# Reading a nanobody interface, replacement by replacement

The target is a pyridoxamine 5'-phosphate oxidase N-terminal domain-containing protein from the Terrabacteria group.

Target sequence: MTTIEPIVRAIPPTGRGTELAAPASAPTLDWSEAEQGLNTDTFCWLATVRPGGAPHVVPVFAVWSGSSVFVSSKDSSRKSRNLAADGRCVVTTQAAGAHLVVEGTATRVSDRDTLQHASEVFETVYGWPTTVTGDAIDAPYSAPTSGGPPFGIHEITPTTAFAFPAEGNFMPTRWQFPTG

Starting nanobody, numbered sequentially along its chain: EVQLVESGGGVVQPGRSLRLSCAASGFTLSFKSMHWVRQAPGKGLEWIGNIFVFGILDYNPSLKSLVTISRDDSTNTLYLQMNSLRAEDTAIYYCARPKKPFRRDATSSDDFDSWGKGTLVTVSS

Structure prediction before any mutation:
């Protein structure tokens, strides 16, 4: 399994009178720790761009594959139609003491090997017994945000990620992903 | 810390109805998939049904006409309404939170990361 190692940097506070949320010696969050938090057992928020540029934000169930995020949905859904026109998107969640943000670009998956991989990740992470059918996946029941079968798969390739402390003790952290 | 506390069990005559409660603390019920399961004396776990995030319901087909799951988000409480009770409904009833959010028809304790202590329902004439 190939993992991505992004370039890390701290996000120190700026401005007059600002106190650090954590001590000056607090470390950045390691990507390996953030990565573990991306496979949350609840929904994430997905932000997409409507025709005309307006934002659209809805809950999704998203899984981290080790290098990218997979999201399932009906191709006719607003989020899928938005991504077809403009792949730029953001996924956010809260896990492992952090508020996690992943910015990236979504592509509709159509090749069998990638669909099979996504199907396996959904079953491993969510317990969702999916199978590949044509250029989509099938399941005996729907995910709450996916509509009915067959489900399209989008793969989000990350470009930038952020972590901000919630309950954890770390400096706010930014990650830049190579050639994303 | 996560806690689930079932209540409302007791002895009831056949044909009557009963409503069980599950008070949750340490997490927000509406953000999780929640299940009702039961265990009759000498039997394995039987899945009753679940409520998904956003209020989506799924039931064991053999029990669907007899049970209703609901949730009160303001009190963080899950409910199981049971009607037309029969002697075979005698069991310990549990509310439980699954390890994997899309898991259905769970019949093993390993499918859940949190359990209540259960509430006993005895259907007896």
């Amino acid at each position: 399994m190939t993992t991505i190692e992004p370039i890390v940097r701290a996000i120190p506070p700026t401005g007059r009178g600002t106190e650090l949320a954590a001590p000056a010696s607090a470390p950045t969050l390691d990507w390996s720790e953030a990565e573990q938090g991306l496979n949350t057992d609840t929904f994430c928020w997905l932000a997409t761009v409507r025709p005309g540029g307006a934002p659209h934000v809805v809950p999704v169930f998203a899984v981290w594959s080790g290098s990218s995020v997979f999201v399932s949905s009906k191709d006719s859904s607003r989020k899928s139609r938005n991504l077809a026109a403009d792949g730029r998107c953001v996924v956010t969640t809260q896990a492992a003491g952090a508020h996690l943000v992943v910015e990236g670009t979504a592509t509709r998956v159509s090749d069998r090997d990638t669909l099979q991989h996504a199907s396996e990740v959904f079953e491993t992470v969510y317990g969702w017994p999916t199978t590949v059918t044509g250029d989509a996946i099938d399941a005996p029941y729907s995910a709450p945000t996916s509509g009915g079968p067959p489900f399209g798969i989008h793969e989000i390739t990350p470009t930038t990620a952020f972590a901000f402390p919630a309950e954890g003790n770390f400096m706010p952290t930014r990650w830049q992903f190579p050639t994303g | 810390e996560v806690q689930l506390v079932e209540s409302g069990g007791g002895v009831v005559q056949p044909g009557r109805s009963l409503r069980l409660s599950c008070a949750a603390s340490g997490f927000t019920l509406s953000f999780k998939s929640m299940h009702w399961v039961r265990q009759a004396p000498g039997k394995g776990l039987e899945w009753i049904g679940n409520i998904f995030v956003f209020g989506i319901l799924d039931y064991n087909p053999s029990l669907k006409s007899l049970v209703t799951i609901s949730r009160d988000d303001s009190t963080n409480t899950l409910y199981l309404q049971m009607n037309s009770l029969r002697a075979e409904d005698t069991a310990i009833y549990y509310c439980a939170r699954p390890k994997k959010p899309f898991r259905r028809d769970a019949t093993s304790s390993d499918d859940f990361d949190s359990w209540g202590k259960g509430t006993l329902v005895t259907v007896s004439s």

Every structure here is computed, and every binding outcome is inferred from those models rather than measured.

## CDR2 and CDR3 around target Pro144

Were the binder to take on Phe54Leu + Arg104Lys, the predicted result would be a loss of binding. In the starting design, binder Phe54 rests against target Phe43 and Pro59, and binder Arg104 lies against target Tyr141. Both replacements look conservative, one staying hydrophobic and the other positive, yet the variant cannot be placed reliably on the target. Either could be responsible, and the starting design remains the running best.

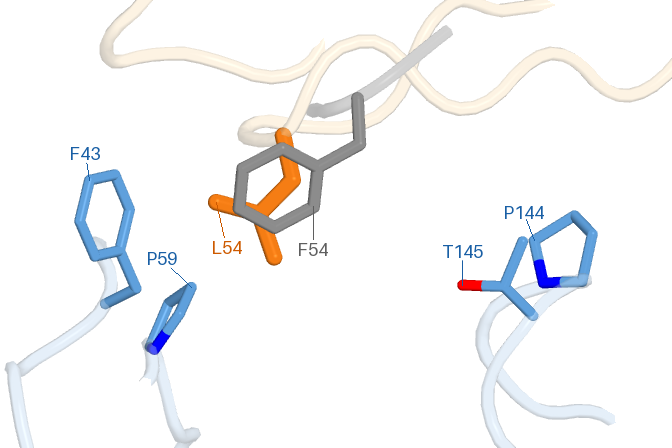
Phe54Leu near target Phe43, Pro59, Pro144 and Thr145, with the old side chain gray, the new one orange and target residues blue. Only one of the repeated predictions is pictured each time, with dashes for its possible hydrogen bonds; the text follows the consensus of the predictions, so the two can differ.

The modeled complex suggests that Val53Ala + Phe102Leu + Arg103Ser, versus the running best, tightens binding. Binder Leu102 keeps the phenylalanine's packing against target Phe61, Tyr126, Trp128, Ala143 and Pro144, along with its backbone hydrogen bonds to Tyr126 and Tyr141. Binder Ser103 forms a backbone-to-backbone hydrogen bond with target Tyr126, which the arginine only grazes, while binder Ala53 largely withdraws from target Phe61 and Pro144.

Elsewhere, binder Lys32 gains packing against target Asp41, and binder Phe31 loses its backbone hydrogen bond to target Thr42. Smaller side chains may let the loops settle more closely, but no single replacement can be credited. All three are carried forward.

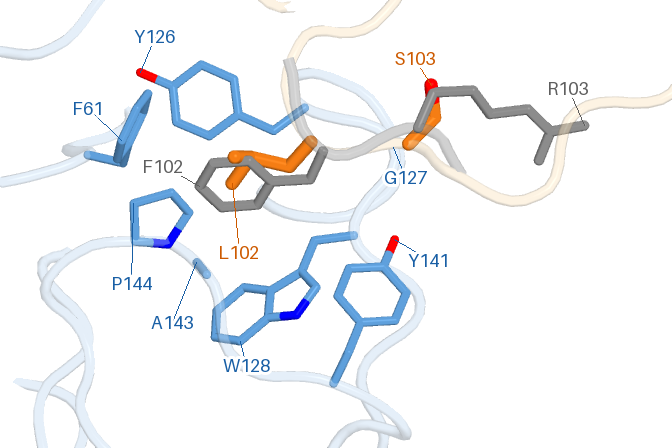
Phe102Leu and Arg103Ser among target Phe61, Tyr126, Trp128, Tyr141 and Pro144.

For this binder, Phe54Tyr + Leu102Arg is predicted to hinder binding severely. In the running best, binder Phe54 touches target Phe43, Pro59 and Thr145, and binder Leu102 occupies the largely aromatic pocket around target Trp128. The variant has no dependable bound arrangement. Burying a charge in that pocket is a plausible cause, though the added hydroxyl at binder position 54 may contribute. Neither replacement is kept.

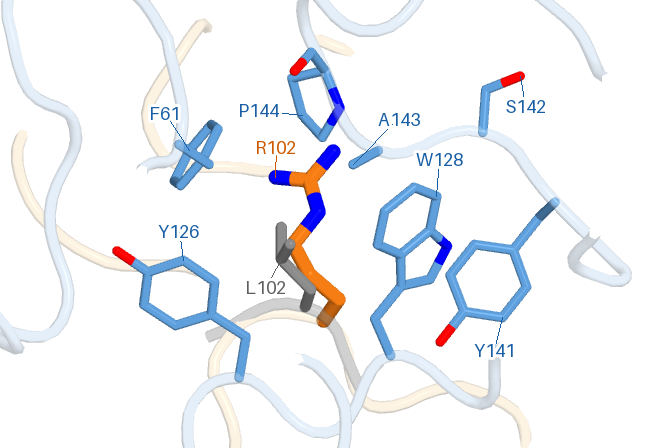
Leu102Arg overlaid on the earlier design's pose, with target Phe61, Tyr126, Trp128 and Pro144.

With Ile56Leu + Arg104Tyr, the expected result would be a large loss of binding. Binder Ile56 normally meets target Pro144, and binder Arg104 meets target Tyr141. One replacement moves a side-chain branch, and the other trades a flexible cation for a stiff ring. The variant's placement is too uncertain to show which matters, and the pair is dropped.

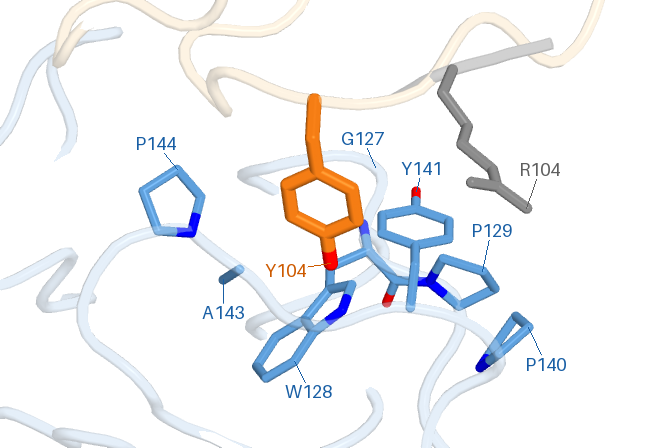
Arg104Tyr overlaid on the earlier design's pose, with target Trp128, Pro129, Pro140 and Tyr141.

## CDR1 and the contacts with target Phe43 and Tyr141

The modeled complex suggests that Ser33Asn tightens binding relative to the running best. Neither serine nor asparagine holds a steady contact with the target from this CDR1 position, so the contacts do not explain the gain. An effect on the binder's own loop shape is possible but unproven. Asn33 joins the running best.

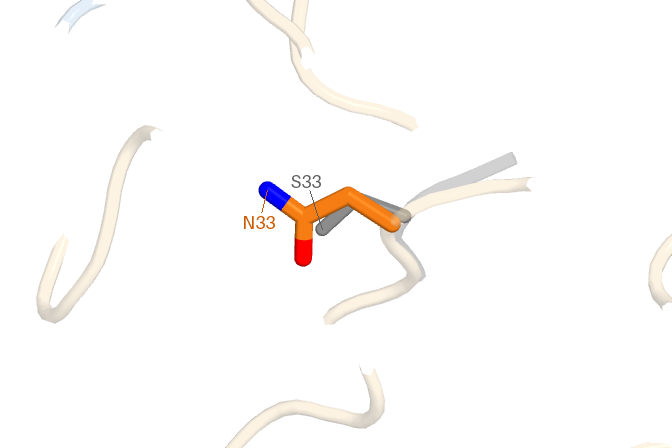
Ser33Asn in the binder, with no target residue near enough to be drawn.

For this binder, Phe54Gly + Ser103Arg greatly hinders predicted binding. Glycine removes the side chain that covers target Phe43 and Pro59, and it makes the backbone more flexible. Binder Ser103, which now only brushes target Tyr126, Gly127 and Tyr141, reverts to its starting identity. No credible complex emerges. Because the starting design docks with Arg103, the glycine is the likelier cause, but both are discarded.

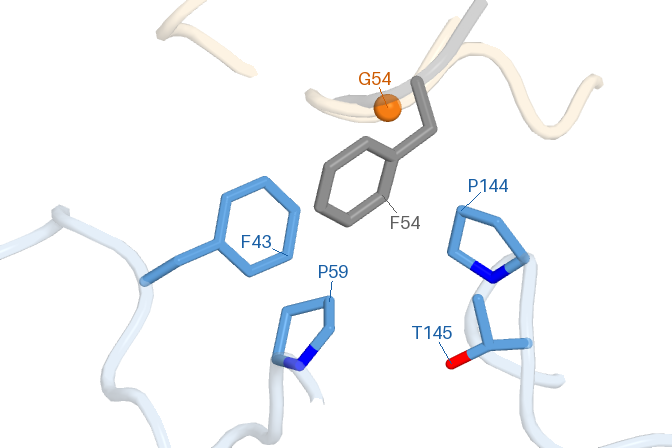
Phe54Gly beside target Phe43, Pro59, Pro144 and Thr145.

Were the binder to take on Arg104Pro, the computed result would be a large loss of binding. In the running best, binder Arg104 both leans on target Tyr141 and hydrogen-bonds to it through the backbone. Proline lacks arginine's reach, has no amide hydrogen and restricts the loop's shape. Any of these could explain why the variant finds no reliable position, and arginine stays.

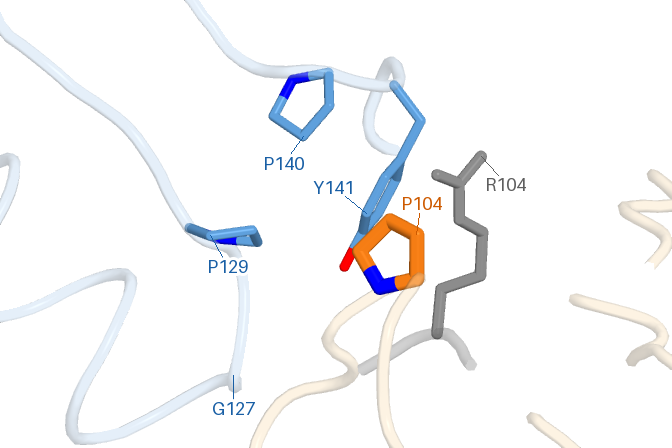
Arg104Pro overlaid on the earlier design's pose, with target Gly127, Pro129, Pro140 and Tyr141.

Modeling suggests that Phe52Trp + Phe54Glu + Lys100Asn loosens binding sharply, leaving no trustworthy complex. Binder Phe52, which lies against target Tyr141 and Pro144, becomes bulkier. Glutamate brings a charge to the position facing nonpolar target Phe43 and Pro59. Asparagine may be too short to replace binder Lys100, which hydrogen-bonds to the backbone of target Thr124 and runs along Tyr126 and Gly127. These possible costs cannot be separated, and none of the replacements is retained.

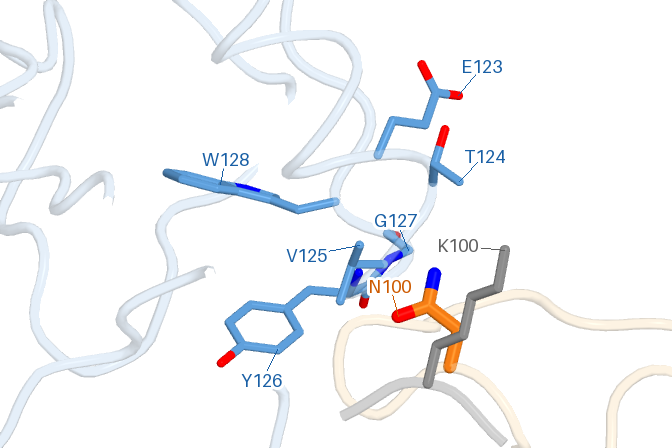
Lys100Asn overlaid on the earlier design's pose, with target Glu123 through Trp128.

For this binder, Phe52Trp + Arg104Ile is expected to hinder binding strongly. Both original residues touch target Tyr141, so the variant alters that contact from CDR2 and CDR3 at once. A larger ring and a shorter, branched side chain may fit it poorly, but without a dependable pose this remains an inference. The running best is unchanged.

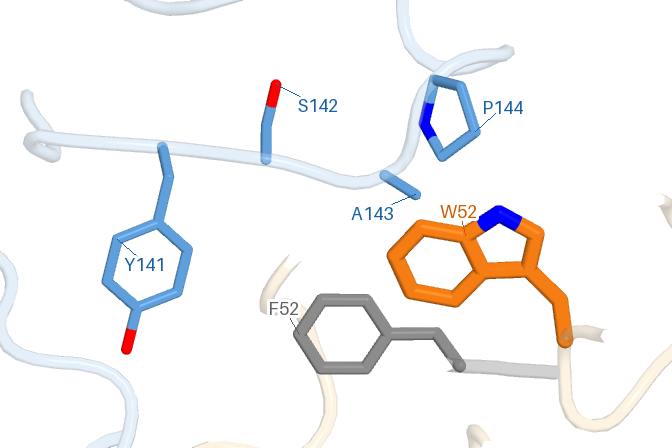
Phe52Trp next to target Tyr141, Ser142, Ala143 and Pro144.

## Target Asp41 and the hydrophobic surface beside it

Were the binder to adopt Lys32Arg + Phe52Arg + Ser103Thr, predicted binding would fall steeply. Binder Lys32 forms a salt bridge with target Asp41, binder Phe52 offers a nonpolar face to target Tyr141 and Pro144, and binder Ser103 makes only glancing contact. The variant reshapes the first, charges the second and branches the third. It gives no convincing complex from which to divide the blame, and it is set aside.

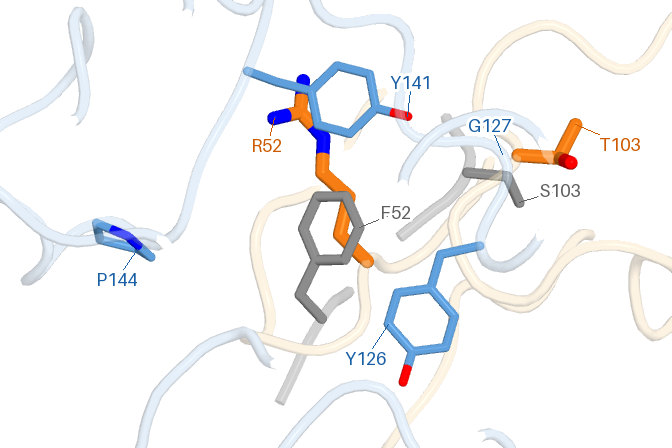
Phe52Arg and Ser103Thr with target Tyr126, Gly127, Tyr141 and Pro144.

The modeled complex suggests that Lys32Arg alone, versus the running best, loosens binding greatly. Lysine both packs against target Asp41 and pairs with its charge, whereas arginine keeps no steady target contact. Binder Pro101 also loses target Asp41, and binder Phe54 leaves target Pro59 while picking up Phe61 and Ala143. Positive charge appears insufficient here: lysine's length and compact tip probably help seat the wider interface. Lys32 stays.

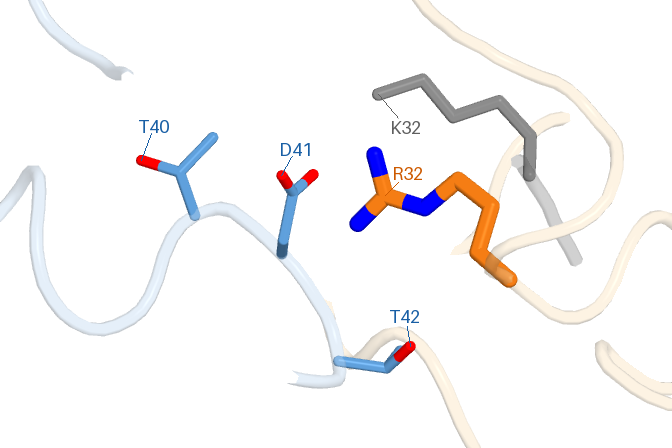
Lys32Arg beside target Thr40, Asp41 and Thr42.

For this binder, Ile56Trp + Pro101His is computed to hinder binding severely. Binder Ile56 touches target Pro144, and binder Pro101 sits against target Asp41 and Tyr126. Both new side chains are larger, and histidine also releases proline's hold on the CDR3 backbone. Crowding is a reasonable guess, although the variant cannot be positioned well enough to check. Neither is carried forward.

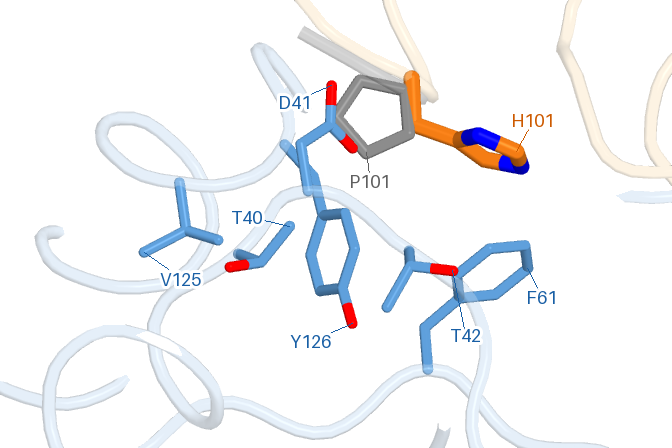
Pro101His among target Asp41, Thr42, Phe61 and Tyr126.

With Phe31Leu + Leu102Phe, the predicted result would be a large loss of binding, with no reliable docking. In the running best, binder Phe31 contacts target Phe43 and again has its backbone hydrogen bond to target Thr42. Phenylalanine at binder position 102 makes the same contacts in the starting design as leucine does now. Suspicion therefore leans toward Phe31Leu, though Phe102 may suit the altered binder less well. Both are dropped.

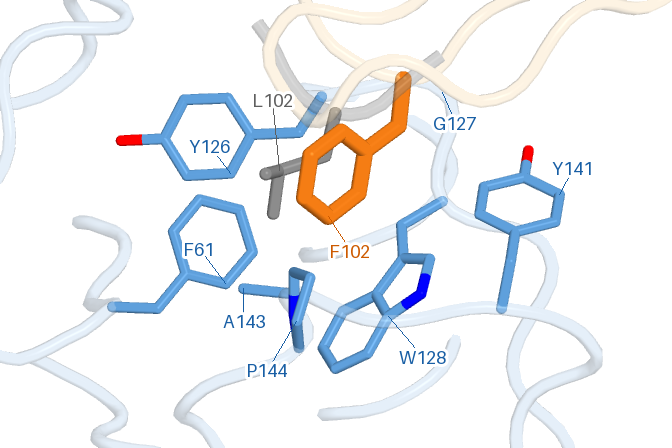
Leu102Phe with target Phe61, Tyr126, Trp128, Tyr141 and Pro144.

The modeled complex suggests that Phe54Leu + Ile56Val tightens binding to the target. Binder Leu54 still covers target Phe43 and Pro59, and binder Val56 still meets target Pro144. Unchanged partners do not explain the gain, but they show that smaller hydrophobic residues can serve here. The earlier loss with Phe54Leu + Arg104Lys may thus owe more to the lysine, although other binder positions differ too. Leu54 and Val56 enter the running best.

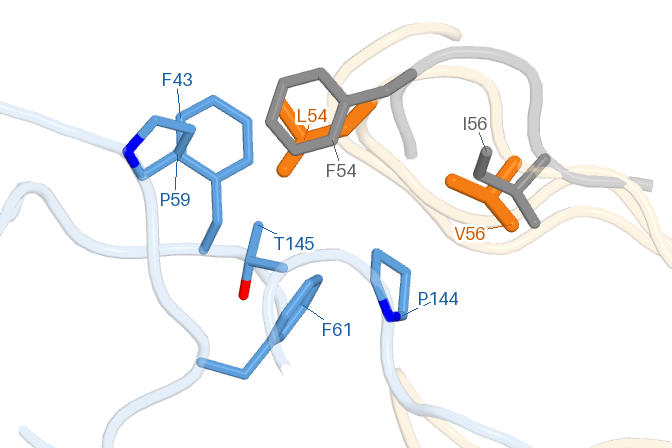
Phe54Leu and Ile56Val with target Phe43, Pro59, Phe61, Pro144 and Thr145.

## CDR3 along target Tyr126 and Tyr141

For this updated binder, Arg104Pro is again predicted to hinder binding greatly. Binder Arg104 still has its packing and backbone hydrogen bond with target Tyr141, and the proline variant again lacks a credible bound position. The same result in two backgrounds strengthens the inference that proline disrupts this contact or the loop that presents it. Arginine is retained.

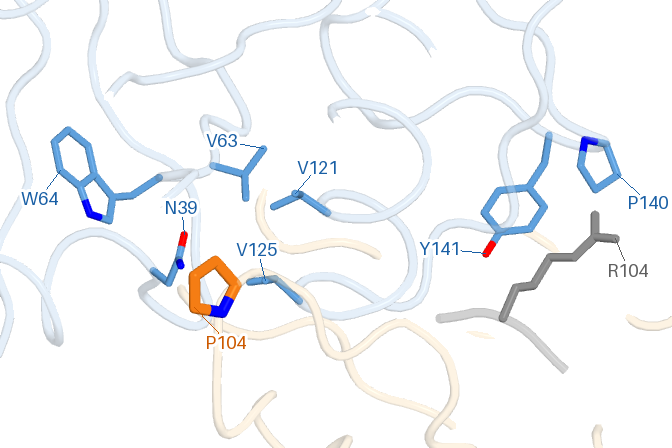
Arg104Pro overlaid on the earlier design's pose, with target Asn39, Val63, Trp64, Val125 and Tyr141.

Were the binder to take on Pro101Leu, the expected result would be a loss of binding. Leucine keeps proline's contacts with target Asp41 and Tyr126, reaches Thr42 and Phe61, and adds a backbone hydrogen bond to Asp41. Binder Phe52 also gains target Phe43 and Phe61, and binder Lys100 gains target Asp41.

The cost appears in CDR1, where binder Phe31 loses target Thr42 and Phe43, and binder Lys32 loses its salt bridge. The added contacts apparently do not repay those they displace, which is why a replacement must be judged across the whole interface. Pro101 stays.

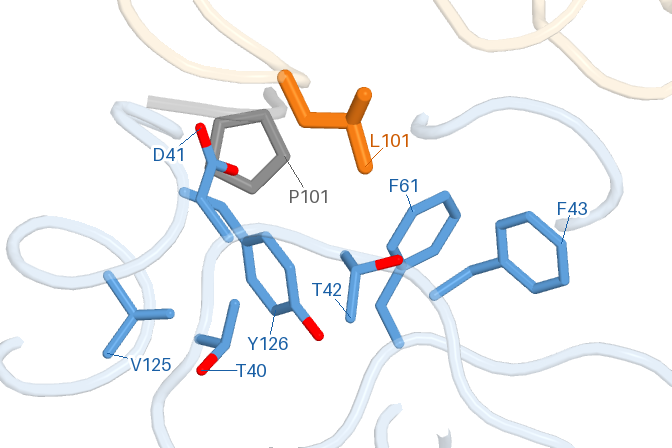
Pro101Leu among target Asp41, Thr42, Phe43, Phe61 and Tyr126.

Modeling suggests that Ser103Gly + Phe112Tyr, versus the running best, loosens binding sharply. Binder Ser103 here shares a backbone-to-backbone hydrogen bond with target Tyr126, while binder Phe112 has no lasting target contact. Glycine could form the same bond but may leave the loop too mobile, and tyrosine could disturb the binder's internal packing. The variant's uncertain placement settles neither idea, and it is not kept.

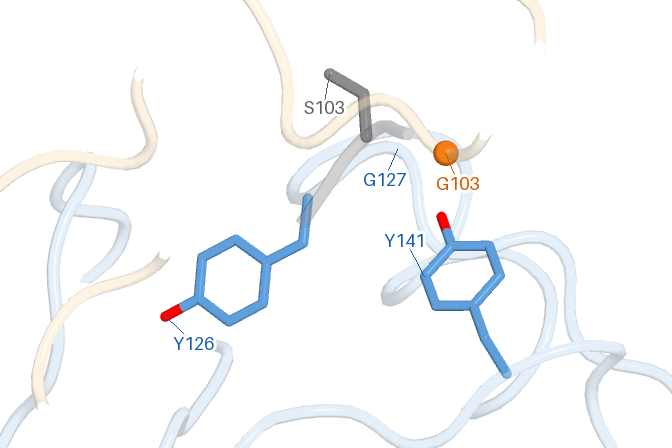
Ser103Gly overlaid on the earlier design's pose, with target Tyr126, Gly127 and Tyr141.

For this binder, Leu102Arg on its own is predicted to hinder binding severely. Leucine nestles among target Phe61, Tyr126, Trp128, Ala143 and Pro144, while arginine yields no dependable complex. Both leucine and phenylalanine can occupy this pocket, so the likely problem is stripping water from a charged group with no acidic partner among those residues. Leu102 remains.

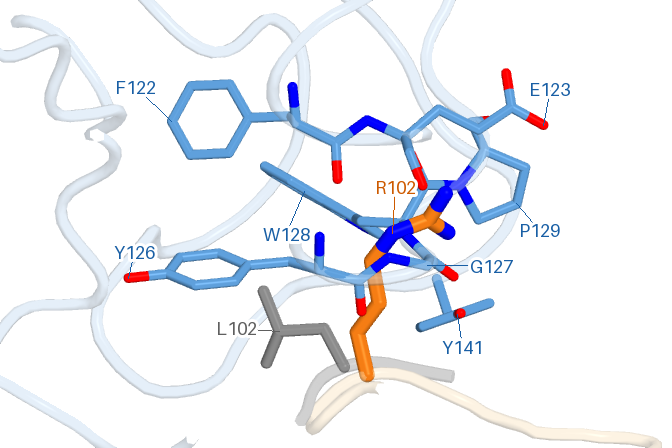
Leu102Arg overlaid on the earlier design's pose, with target Phe122, Glu123, Tyr126, Trp128 and Tyr141.

## The interface as a whole

The best design overall carries Ser33Asn + Val53Ala + Phe54Leu + Ile56Val + Phe102Leu + Arg103Ser. It is predicted to bind far better than the starting design, with moderate confidence in the modeled interface.

Final sequence: EVQLVESGGGVVQPGRSLRLSCAASGFTLSFKNMHWVRQAPGKGLEWIGNIFALGVLDYNPSLKSLVTISRDDSTNTLYLQMNSLRAEDTAIYYCARPKKPLSRDATSSDDFDSWGKGTLVTVSS

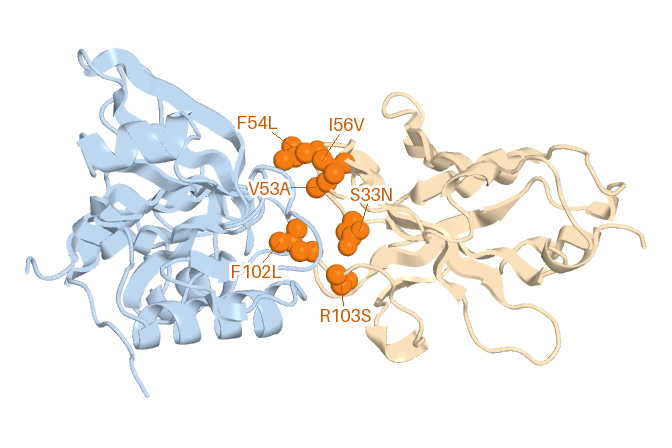
The whole final complex, with the target pale blue, the binder pale orange and side chains that differ from the start as orange spheres.

The predictions favor a CDR3 that places a hydrophobic residue, here Leu102, among target Phe61, Tyr126, Trp128, Ala143 and Pro144, while the backbone of binder residues 102 to 104 hydrogen-bonds to target Tyr126 and Tyr141. Around it, they favor keeping binder Lys100 within reach of the target Thr124 backbone, a compact Pro101, a small Ser103, and Arg104 against target Tyr141.

In CDR1, they favor binder Lys32 paired with target Asp41, binder Phe31 against target Phe43, and asparagine at position 33, whose benefit is unexplained. In CDR2, they favor modest hydrophobic side chains: Leu54 on target Phe43 and Pro59, and Phe52 and Val56 on target Pro144, alongside a small Ala53. The evidence is firmest at binder positions 32, 33, 101, 102 and 104, where replacements are tested alone.

The models argue against arginine at binder position 102, proline at 104, and replacements that displace the salt bridge to target Asp41, even one as mild-looking as Lys32Arg. Less directly, they disfavor charged or oversized residues at the CDR2 contacts and glycine at binder positions 54 and 103.